Client: The target is a STAS/SEC14 domain-containing protein from Mycobacteriaceae: MIEVLQDMPAGVAGIRVSGRVTANDFHQFTPALDRMLDTDEIRFVEVIGSDYEGFGPGGLLADVKQGFRTIKHLRGFKRTAVVTDKEWIGHTLHALAWMIPGEVALFGLDQIDAAKQWAAS

The starting design is an 80-residue minibinder: HLSPFQQEAAYIIGLLKSVLSAILNGDKKKTLKYYIELDDDEDAEEEVEKMTEEEKDELIKDIYIYVVVNLVRFIVVLND

Predicted starting complex, target first:
């Protein structure tokens, strides 16, 4: 499931992922994604819940297709906060951070407010 | 005998490897053709046609970043 977060700081978009993420979840998220991509400075928070289980039906393909849709906006990403307690996600992020445009930071699930403030600044 | 999820994952990894191979071989036309097909935006072909060679080179750098990041991400996800 993909949930668009409310109560975000001005100029910050956020989502929470939980359970299995499906093609339908990505289709429902597309309008919110397109609004975020239309901003000059993209500031993003992704919360990966402890109940996240990976991809459901069609989720991998939908994720890749939406990723290709975002490539022309990649240089607009200023700050991305990844909020999770899953250690393997943190290891993957540290290995790839040098390639990712903008700043990327990892926060624990108990640090969501700090993540929001960091993404906004 | 692969599950539906494993079939989808194998298809995606193979596709990303093919895009990476085109980039590493310097095949700009093939790389941009993959981008147009995968962007799933009906305007993508027209947008690419209007690009200068310098704009195409910058786009290919961004495609490279995306492909590498997602190859690593998907390999990690499949091993979880």
């Amino acid at each position: 499931m993909i949930e668009v977060l409310q109560d975000m700081p001005a100029g910050v978009a956020g989502i929470r992922v939980s359970g299995r993420v499906t093609a339908n979840d990505f289709h429902q998220f597309t309008p919110a994604l397109d609004r975020m991509l239309d901003t000059d400075e993209i500031r993003f928070v992704e919360v990966i819940g402890s109940d996240y289980e990976g991809f459901g039906p069609g989720g991998l393909l939908a994720d890749v297709k939406q990723g290709f849709r975002t490539i022309k906006h990649l240089r607009g990403f200023k700050r991305t906060a990844v909020v999770t307690d899953k250690e393997w996600i943190g290891h993957t992020l540290h290995a790839l951070a040098w390639m990712i445009p903008g700043e990327v930071a990892l926060f624990g699930l108990d640090q969501i407010d700090a993540a929001k403030q960091w993404a906004a600044s | 005998h692969l599950s539906p999820f494993q079939q989808e994952a194998a298809y995606i990894i193979g596709l990303l490897k093919s895009v990476l191979s085109a980039i590493l071989n310097g095949d700009k036309k093939k790389t941009l053709k993959y981008y147009i097909e995968l962007d799933d935006d009906e305007d993508a072909e027209e947008e690419v046609e209007k690009m200068t060679e310098e704009e195409k080179d910058e786009l290919i750098k961004d495609i490279y970043i995306y492909v590498v990041v997602n190859l690593v991400r998907f390999i990690v996800v499949l091993n979880d």

How does it sit?

Consultant: Every structure and binding effect discussed here is computed rather than measured. The binder's fourth helix lies along a largely hydrophobic surface that includes target Phe55, Val64, Ile71, Trp88, Leu96 and Met99. Its first helix meets target Leu60 and Leu61, and its second meets target Phe68 and Ile71. Salt bridges reach target Asp63, Lys72 and Arg75.

Client: The first mutant has Asp39Ser in helix 2 and Phe74Tyr in helix 4. Asp39 grazes target Phe68 and Arg69, while Phe74 rests against target Phe55, Leu60 and Val64. What happens?

Consultant: The pair is predicted to strengthen binding and becomes the running best. Ser39 settles against target Phe68. Tyr74 keeps the ring's contacts and adds a hydrogen bond to target Asp63. Either edit could be responsible.

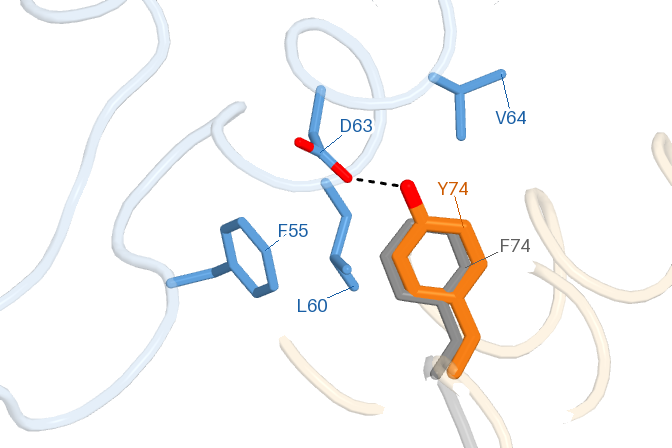
Phe74Tyr beside target Phe55, Leu60, Asp63 and Val64, with the old side chain gray, the new one orange and target residues blue. Dashes in these pictures mark polar contacts in a single prediction; the text goes by what most predictions agree on, which may be fewer bonds.

Client: What about Arg73Lys and Val77Leu in helix 4? Arg73 forms a salt bridge with target Asp63, and Val77 just brushes target Phe55.

Consultant: Predicted binding is about the same, so neither is kept. Lysine preserves the bridge, and leucine reaches target Phe55 and Trp88 without evident benefit.

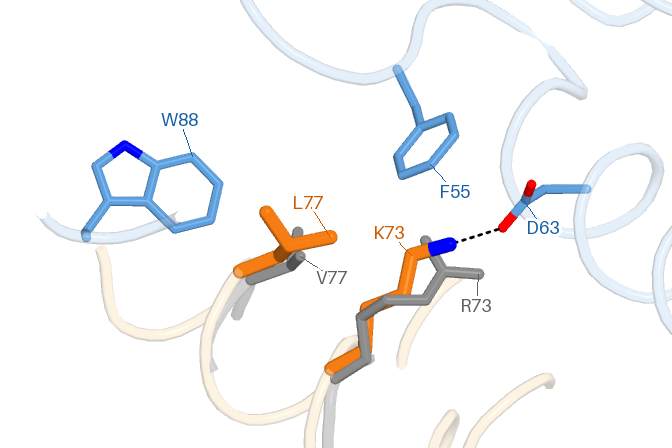
Val77Leu and Arg73Lys with target Phe55, Asp63 and Trp88.

Client: And Glu8His with Ser39Tyr? Glu8, in helix 1, hydrogen-bonds to the backbone of target Gly58 and Leu61 and lies against target Leu60. Ser39 touches target Phe68.

Consultant: This mutant is predicted to weaken binding greatly. His8 hardly reaches target Leu61. Tyr39 contacts target Phe68 and Arg69, but binder Asp41 loses its bridge to target Lys72 as other bridges form. Losing the glutamate's backbone bonds is a plausible cause, though the bulky tyrosine may contribute.

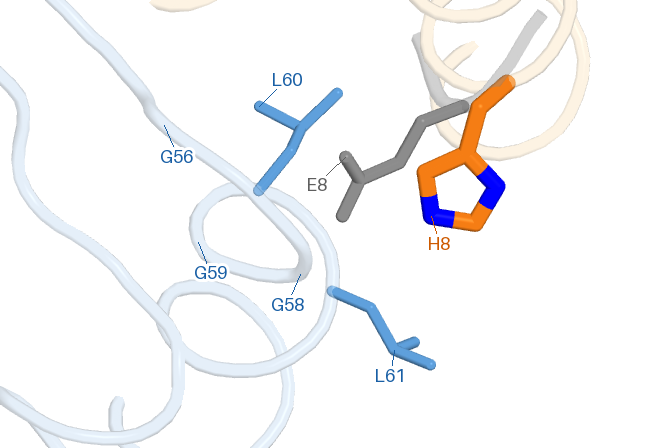
Glu8His near target Gly58, Leu60 and Leu61.

Client: Next come Phe5Val and Asp41Asn. Phe5, in helix 1, leans on target Phe55 and Leu60, and Asp41 pairs with target Lys72 from a loop.

Consultant: Little change in binding is predicted, and the running best stays. Both new residues make only glancing contact, while binder Asp40 picks up target Lys65. The ring and the salt bridge both seem dispensable here.

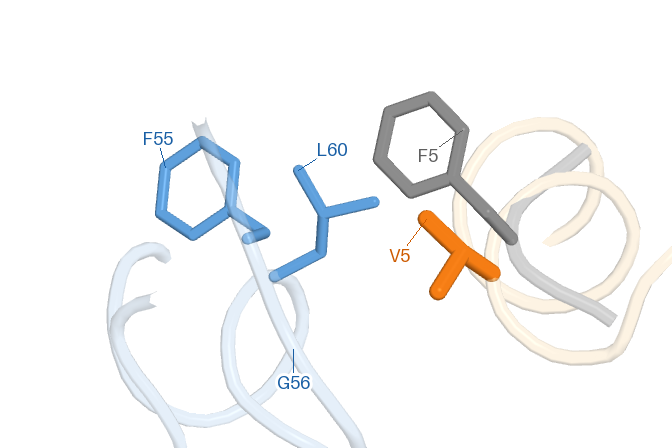
Phe5Val beside target Phe55, Gly56 and Leu60.

Client: How do Glu8Trp and Val76Thr fare? Glu8 holds the target backbone, and Val76, in helix 4, touches target Trp88.

Consultant: They are predicted to weaken binding. Trp8 lies on target Leu60 and Leu61 without the backbone bonds, and Thr76 still meets target Trp88. Bulk may be a poor substitute for those bonds, or the more polar threonine may suit the target's ring less well.

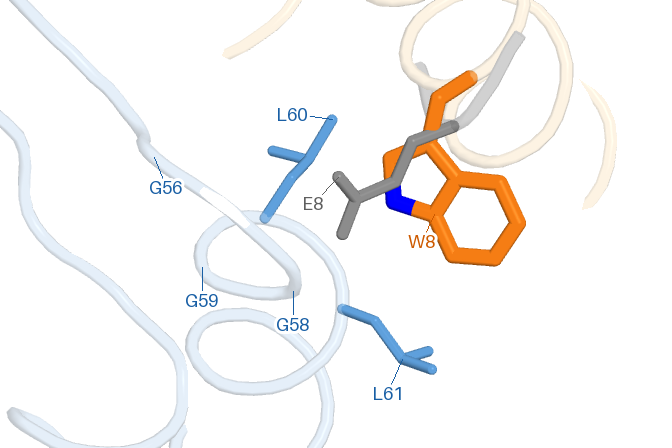
Glu8Trp with target Gly58, Leu60 and Leu61.

Client: What of Ile12Lys with Asp41Gly? Ile12, in helix 1, nestles among target Leu60, Leu61 and Val64, while Asp41 bridges to target Lys72.

Consultant: Binding is predicted to weaken sharply. No reliable bound arrangement emerges, so the new contacts are unknown. A charge among those hydrophobic side chains is probably costly, and glycine may also loosen the loop.

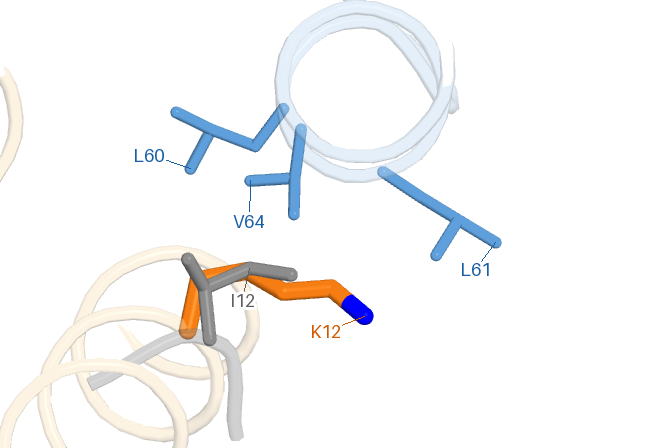
Ile12Lys with target Leu60, Leu61 and Val64.

Client: Suppose Glu8Arg, Leu38Phe and Tyr74Ala come together. Glu8 bonds to the target backbone, Leu38 in helix 2 meets target Phe68, and Tyr74 contacts target Phe55, Leu60, Asp63 and Val64.

Consultant: That is predicted to weaken binding greatly, and the binder cannot be placed with confidence. Reversing a charge and removing a well-packed ring could both hurt, but the three effects cannot be separated.

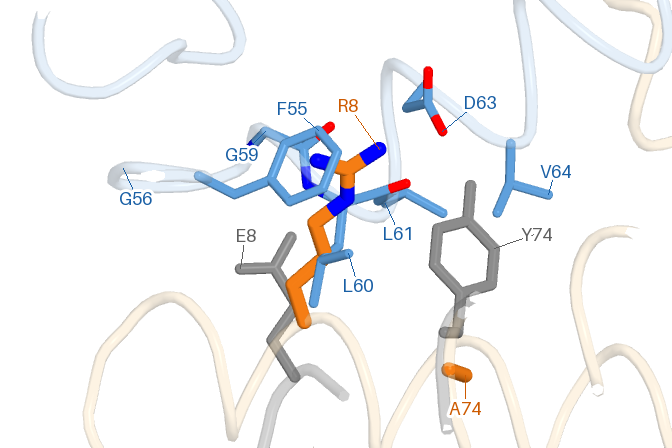
Glu8Arg and Tyr74Ala, laid onto the earlier design's pose, near target Phe55, Leu60, Leu61 and Asp63.

Client: And Tyr66Met alone? This helix 4 tyrosine lies against target Gly67, Phe68 and Ile71 and hydrogen-bonds to the backbone of target Val64.

Consultant: It is predicted to strengthen binding and joins the running best. Met66 keeps only target Gly67 and Ile71, so the contacts don't explain the gain. Perhaps a slimmer side chain fits more easily against the target helix.

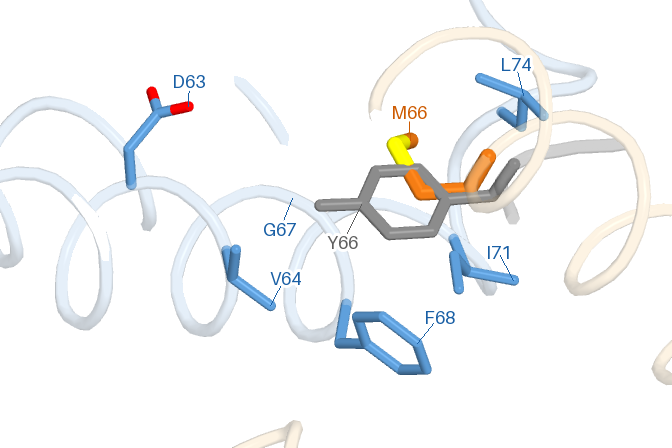
Tyr66Met beside target Val64, Gly67, Phe68 and Ile71.

Client: Now Phe5Gln and Asp80Gln. Phe5 touches target Leu60, and Asp80, at the binder's tail, rests on and hydrogen-bonds to target Trp88.

Consultant: Together they are predicted to strengthen binding, and both carry forward. Gln5 has no stable partner, Gln80 touches target Trp88 without the hydrogen bond, and binder Glu8 loses a backbone bond to target Leu60. These contacts leave the improvement unexplained.

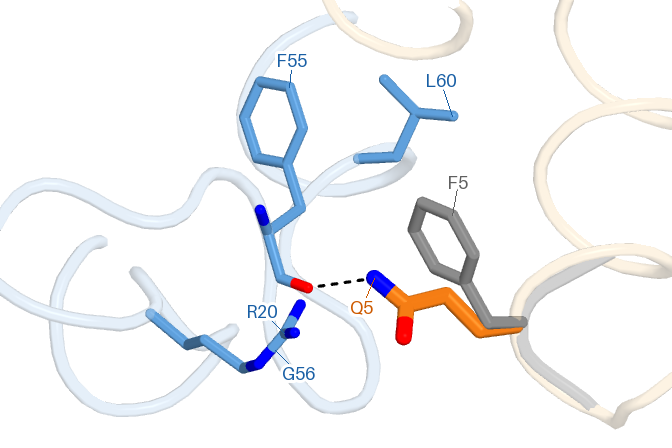
Phe5Gln near target Arg20, Phe55 and Leu60.

Client: What does Asp40Glu do? This loop aspartate has a backbone hydrogen bond with target Arg69.

Consultant: It leaves predicted binding essentially unchanged and is not kept. Glu40 retains that bond and adds a salt bridge to target Lys65. Such bridges often gain little, because both charges must give up contact with water.

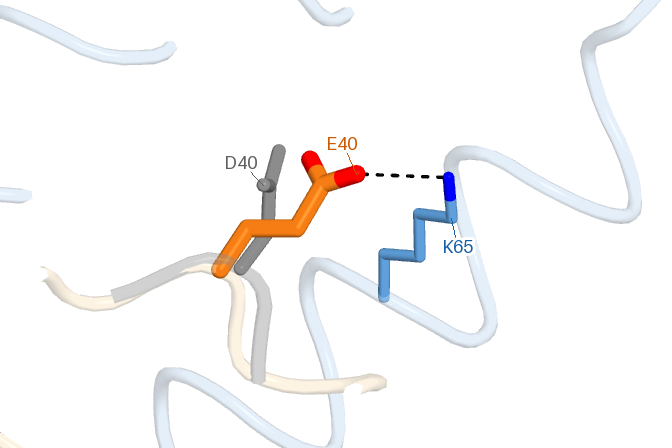
Asp40Glu with target Lys65.

Client: Consider Asn70Lys, Arg73Phe and Val77Met, all in helix 4. Asn70 skims target Asp63, Arg73 bridges to it, and Val77 now touches target Phe55 and Trp88.

Consultant: The trio is predicted to strengthen binding and becomes the running best. Lys70 takes over the bridge, while Phe73 and Met77 both lie against target Phe55 and Trp88. Binder Ile63 and Val67 also gain target Phe68. The likely benefit is added aromatic packing with the charge pair preserved, though no single edit can take the credit.

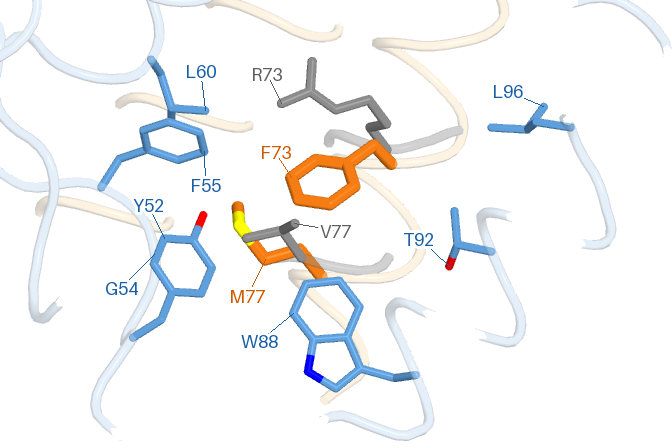
Val77Met and Arg73Phe among target Phe55, Trp88 and neighboring residues.

Client: How about Ile12Arg with Lys70Glu? Ile12 sits on target Leu60 and Leu61, and Lys70 pairs with target Asp63.

Consultant: These are predicted to weaken binding severely. Arg12 still touches both leucines but brings them a charge, and Glu70 puts a negative charge beside target Asp63. Both mismatches probably matter. Binder Glu8 also slips off target Gly58.

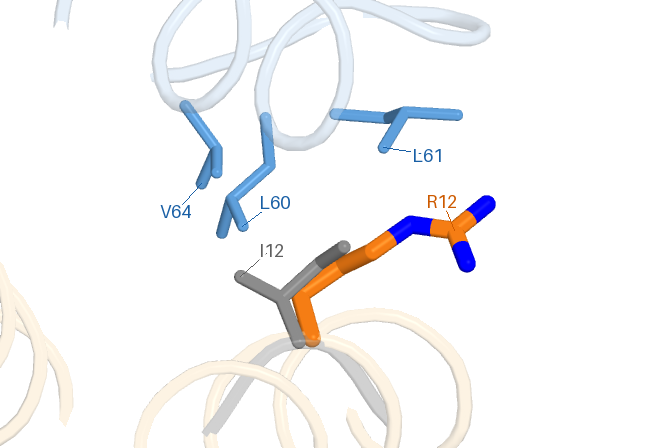
Ile12Arg beside target Leu60, Leu61 and Val64.

Client: Another mutant combines Ser39Val, Asp40Glu and, in helix 4, Asp62Tyr. The old residues contact target Phe68, Arg69 and Leu74, respectively.

Consultant: Predicted binding holds level, so the running best stands. Val39 adds target Arg69, Glu40 bridges to target Lys65, and Tyr62 adds target Pro101. More contact at these positions apparently brings no net gain.

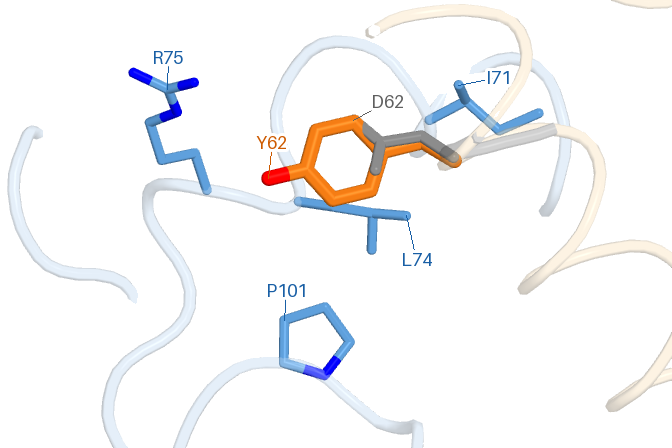
Asp62Tyr near target Ile71, Leu74, Arg75 and Pro101.

Client: What about Glu8Lys, Leu38Met and Tyr64Glu? Glu8 lies against target Gly58 and Leu60, Leu38 against target Phe68, and Tyr64, in helix 4, against target Met99.

Consultant: The combination is predicted to weaken binding. Met38 keeps target Phe68, but binder Ile63 and Val67 lose it, and neither Lys8 nor Glu64 finds a lasting partner. The cost may be spread across those losses.

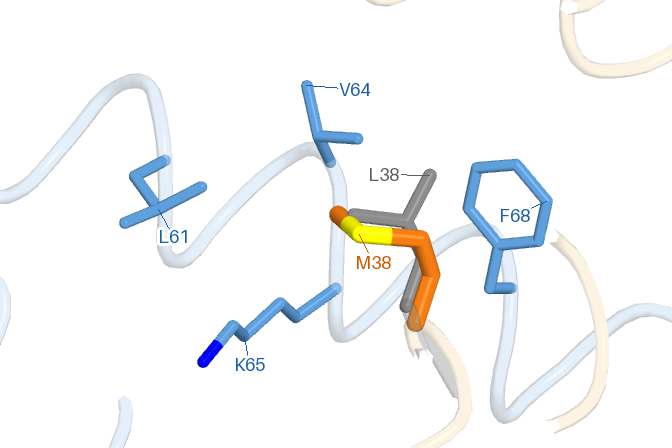
Leu38Met with target Leu61, Val64, Lys65 and Phe68.

Client: And Gln5Phe with Tyr74Phe? In the running best, Gln5 hydrogen-bonds to target Arg20, and Tyr74 to target Asp63.

Consultant: No appreciable change in binding is predicted, so Gln5 and Tyr74 stay. Phe5 meets target Phe55 and Leu60, and Phe74 keeps the tyrosine's packing. Neither hydrogen bond looks essential, although the edits could offset each other.

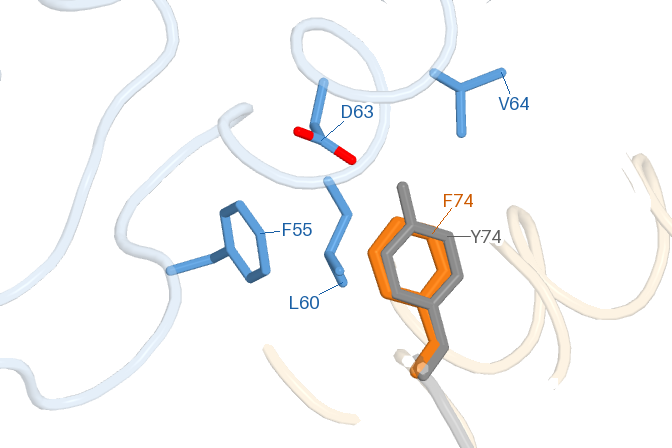
Tyr74Phe beside target Phe55, Leu60, Asp63 and Val64.

Client: Take Thr52Ser, Asp62Met and Met66Val. Thr52 is in a loop with no regular target partner, Asp62 touches target Leu74, and Met66 meets target Gly67 and Ile71.

Consultant: Binding is predicted to stay much the same, and none is adopted. Ser52 remains unengaged, Met62 adds target Arg75, and Val66 keeps methionine's partners. That fits the idea that a hydrophobic side chain smaller than tyrosine suffices there.

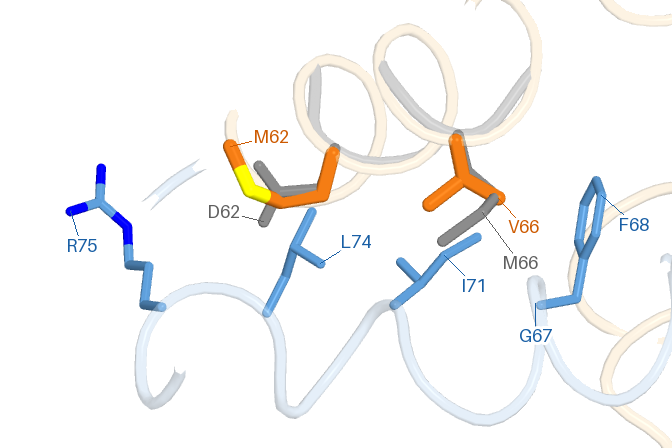
Met66Val and Asp62Met with target Gly67, Ile71, Leu74 and Arg75.

Client: What happens with Val69Met? That helix 4 valine rests on target Leu96.

Consultant: Predicted binding hardly moves, so valine stays. Methionine extends to target Met99 and Ile100 as well, but the cost of ordering its flexible chain may cancel the extra packing.

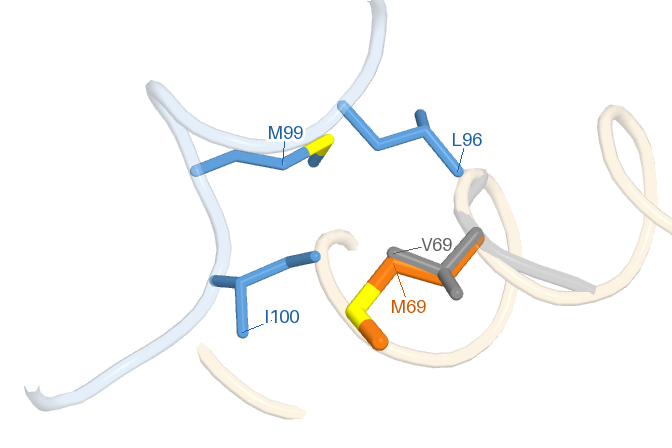
Val69Met near target Leu96, Met99 and Ile100.

Client: And Leu38Glu with Gln80Ile? Leu38 contacts target Phe68, and Gln80 contacts target Trp88.

Consultant: This pair is predicted to weaken binding. Both positions keep their partners, and Glu38 adds a bridge to target Lys65, yet binder Ile63 and Val67 lose target Phe68. A charge may disturb the packing around that ring, though Ile80 could share the blame.

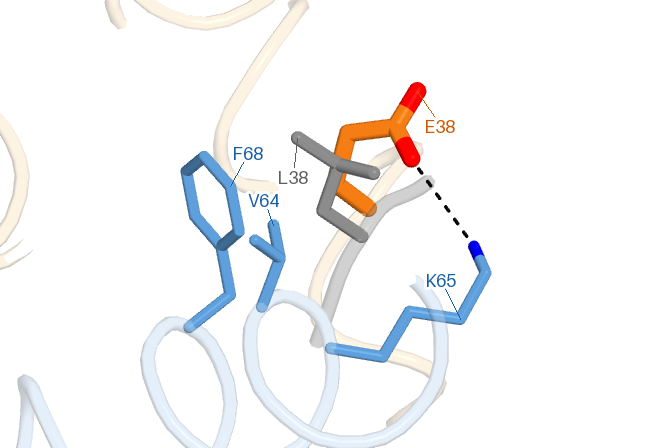
Leu38Glu beside target Val64, Lys65 and Phe68.

Client: Which design ranks highest overall?

Consultant: The one carrying Phe5Gln, Asp39Ser, Tyr66Met, Asn70Lys, Arg73Phe, Phe74Tyr, Val77Met and Asp80Gln. Together these are predicted to strengthen binding greatly over the start, with a confidently modelled interface. Its sequence is: HLSPQQQEAAYIIGLLKSVLSAILNGDKKKTLKYYIELSDDEDAEEEVEKMTEEEKDELIKDIYIMVVVKLVFYIVMLNQ

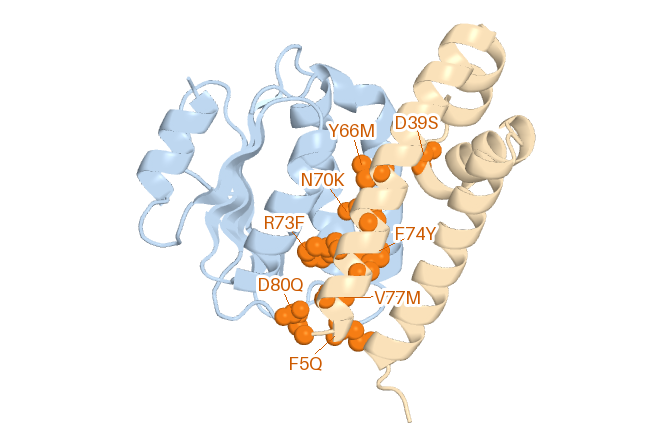
The whole final complex, with the target pale blue, the binder pale orange and side chains that differ from the start as orange spheres.

Client: So what does this target want from a binder?

Consultant: The predictions favor a mostly hydrophobic face on helix 4. That means Phe73 and Met77 against target Phe55 and Trp88, an aromatic ring at binder position 74, and methionine or perhaps valine at 66 against target Gly67 and Ile71. They also favor a positive partner for target Asp63, supplied here by Lys70.

On the other helices, they favor Glu8 near target Gly58 and Leu60, Ile12 against target Leu60 and Leu61, and Leu38 against target Phe68. Every mutant replacing one of these three is predicted to weaken binding, though each carries other edits too.

The predictions argue against charges at binder positions 12 and 38, an acid facing target Asp63, and giving up Glu8. Binder positions 5, 40, 62 and 69 look tolerant, and simply adding contacts there brings little predicted gain.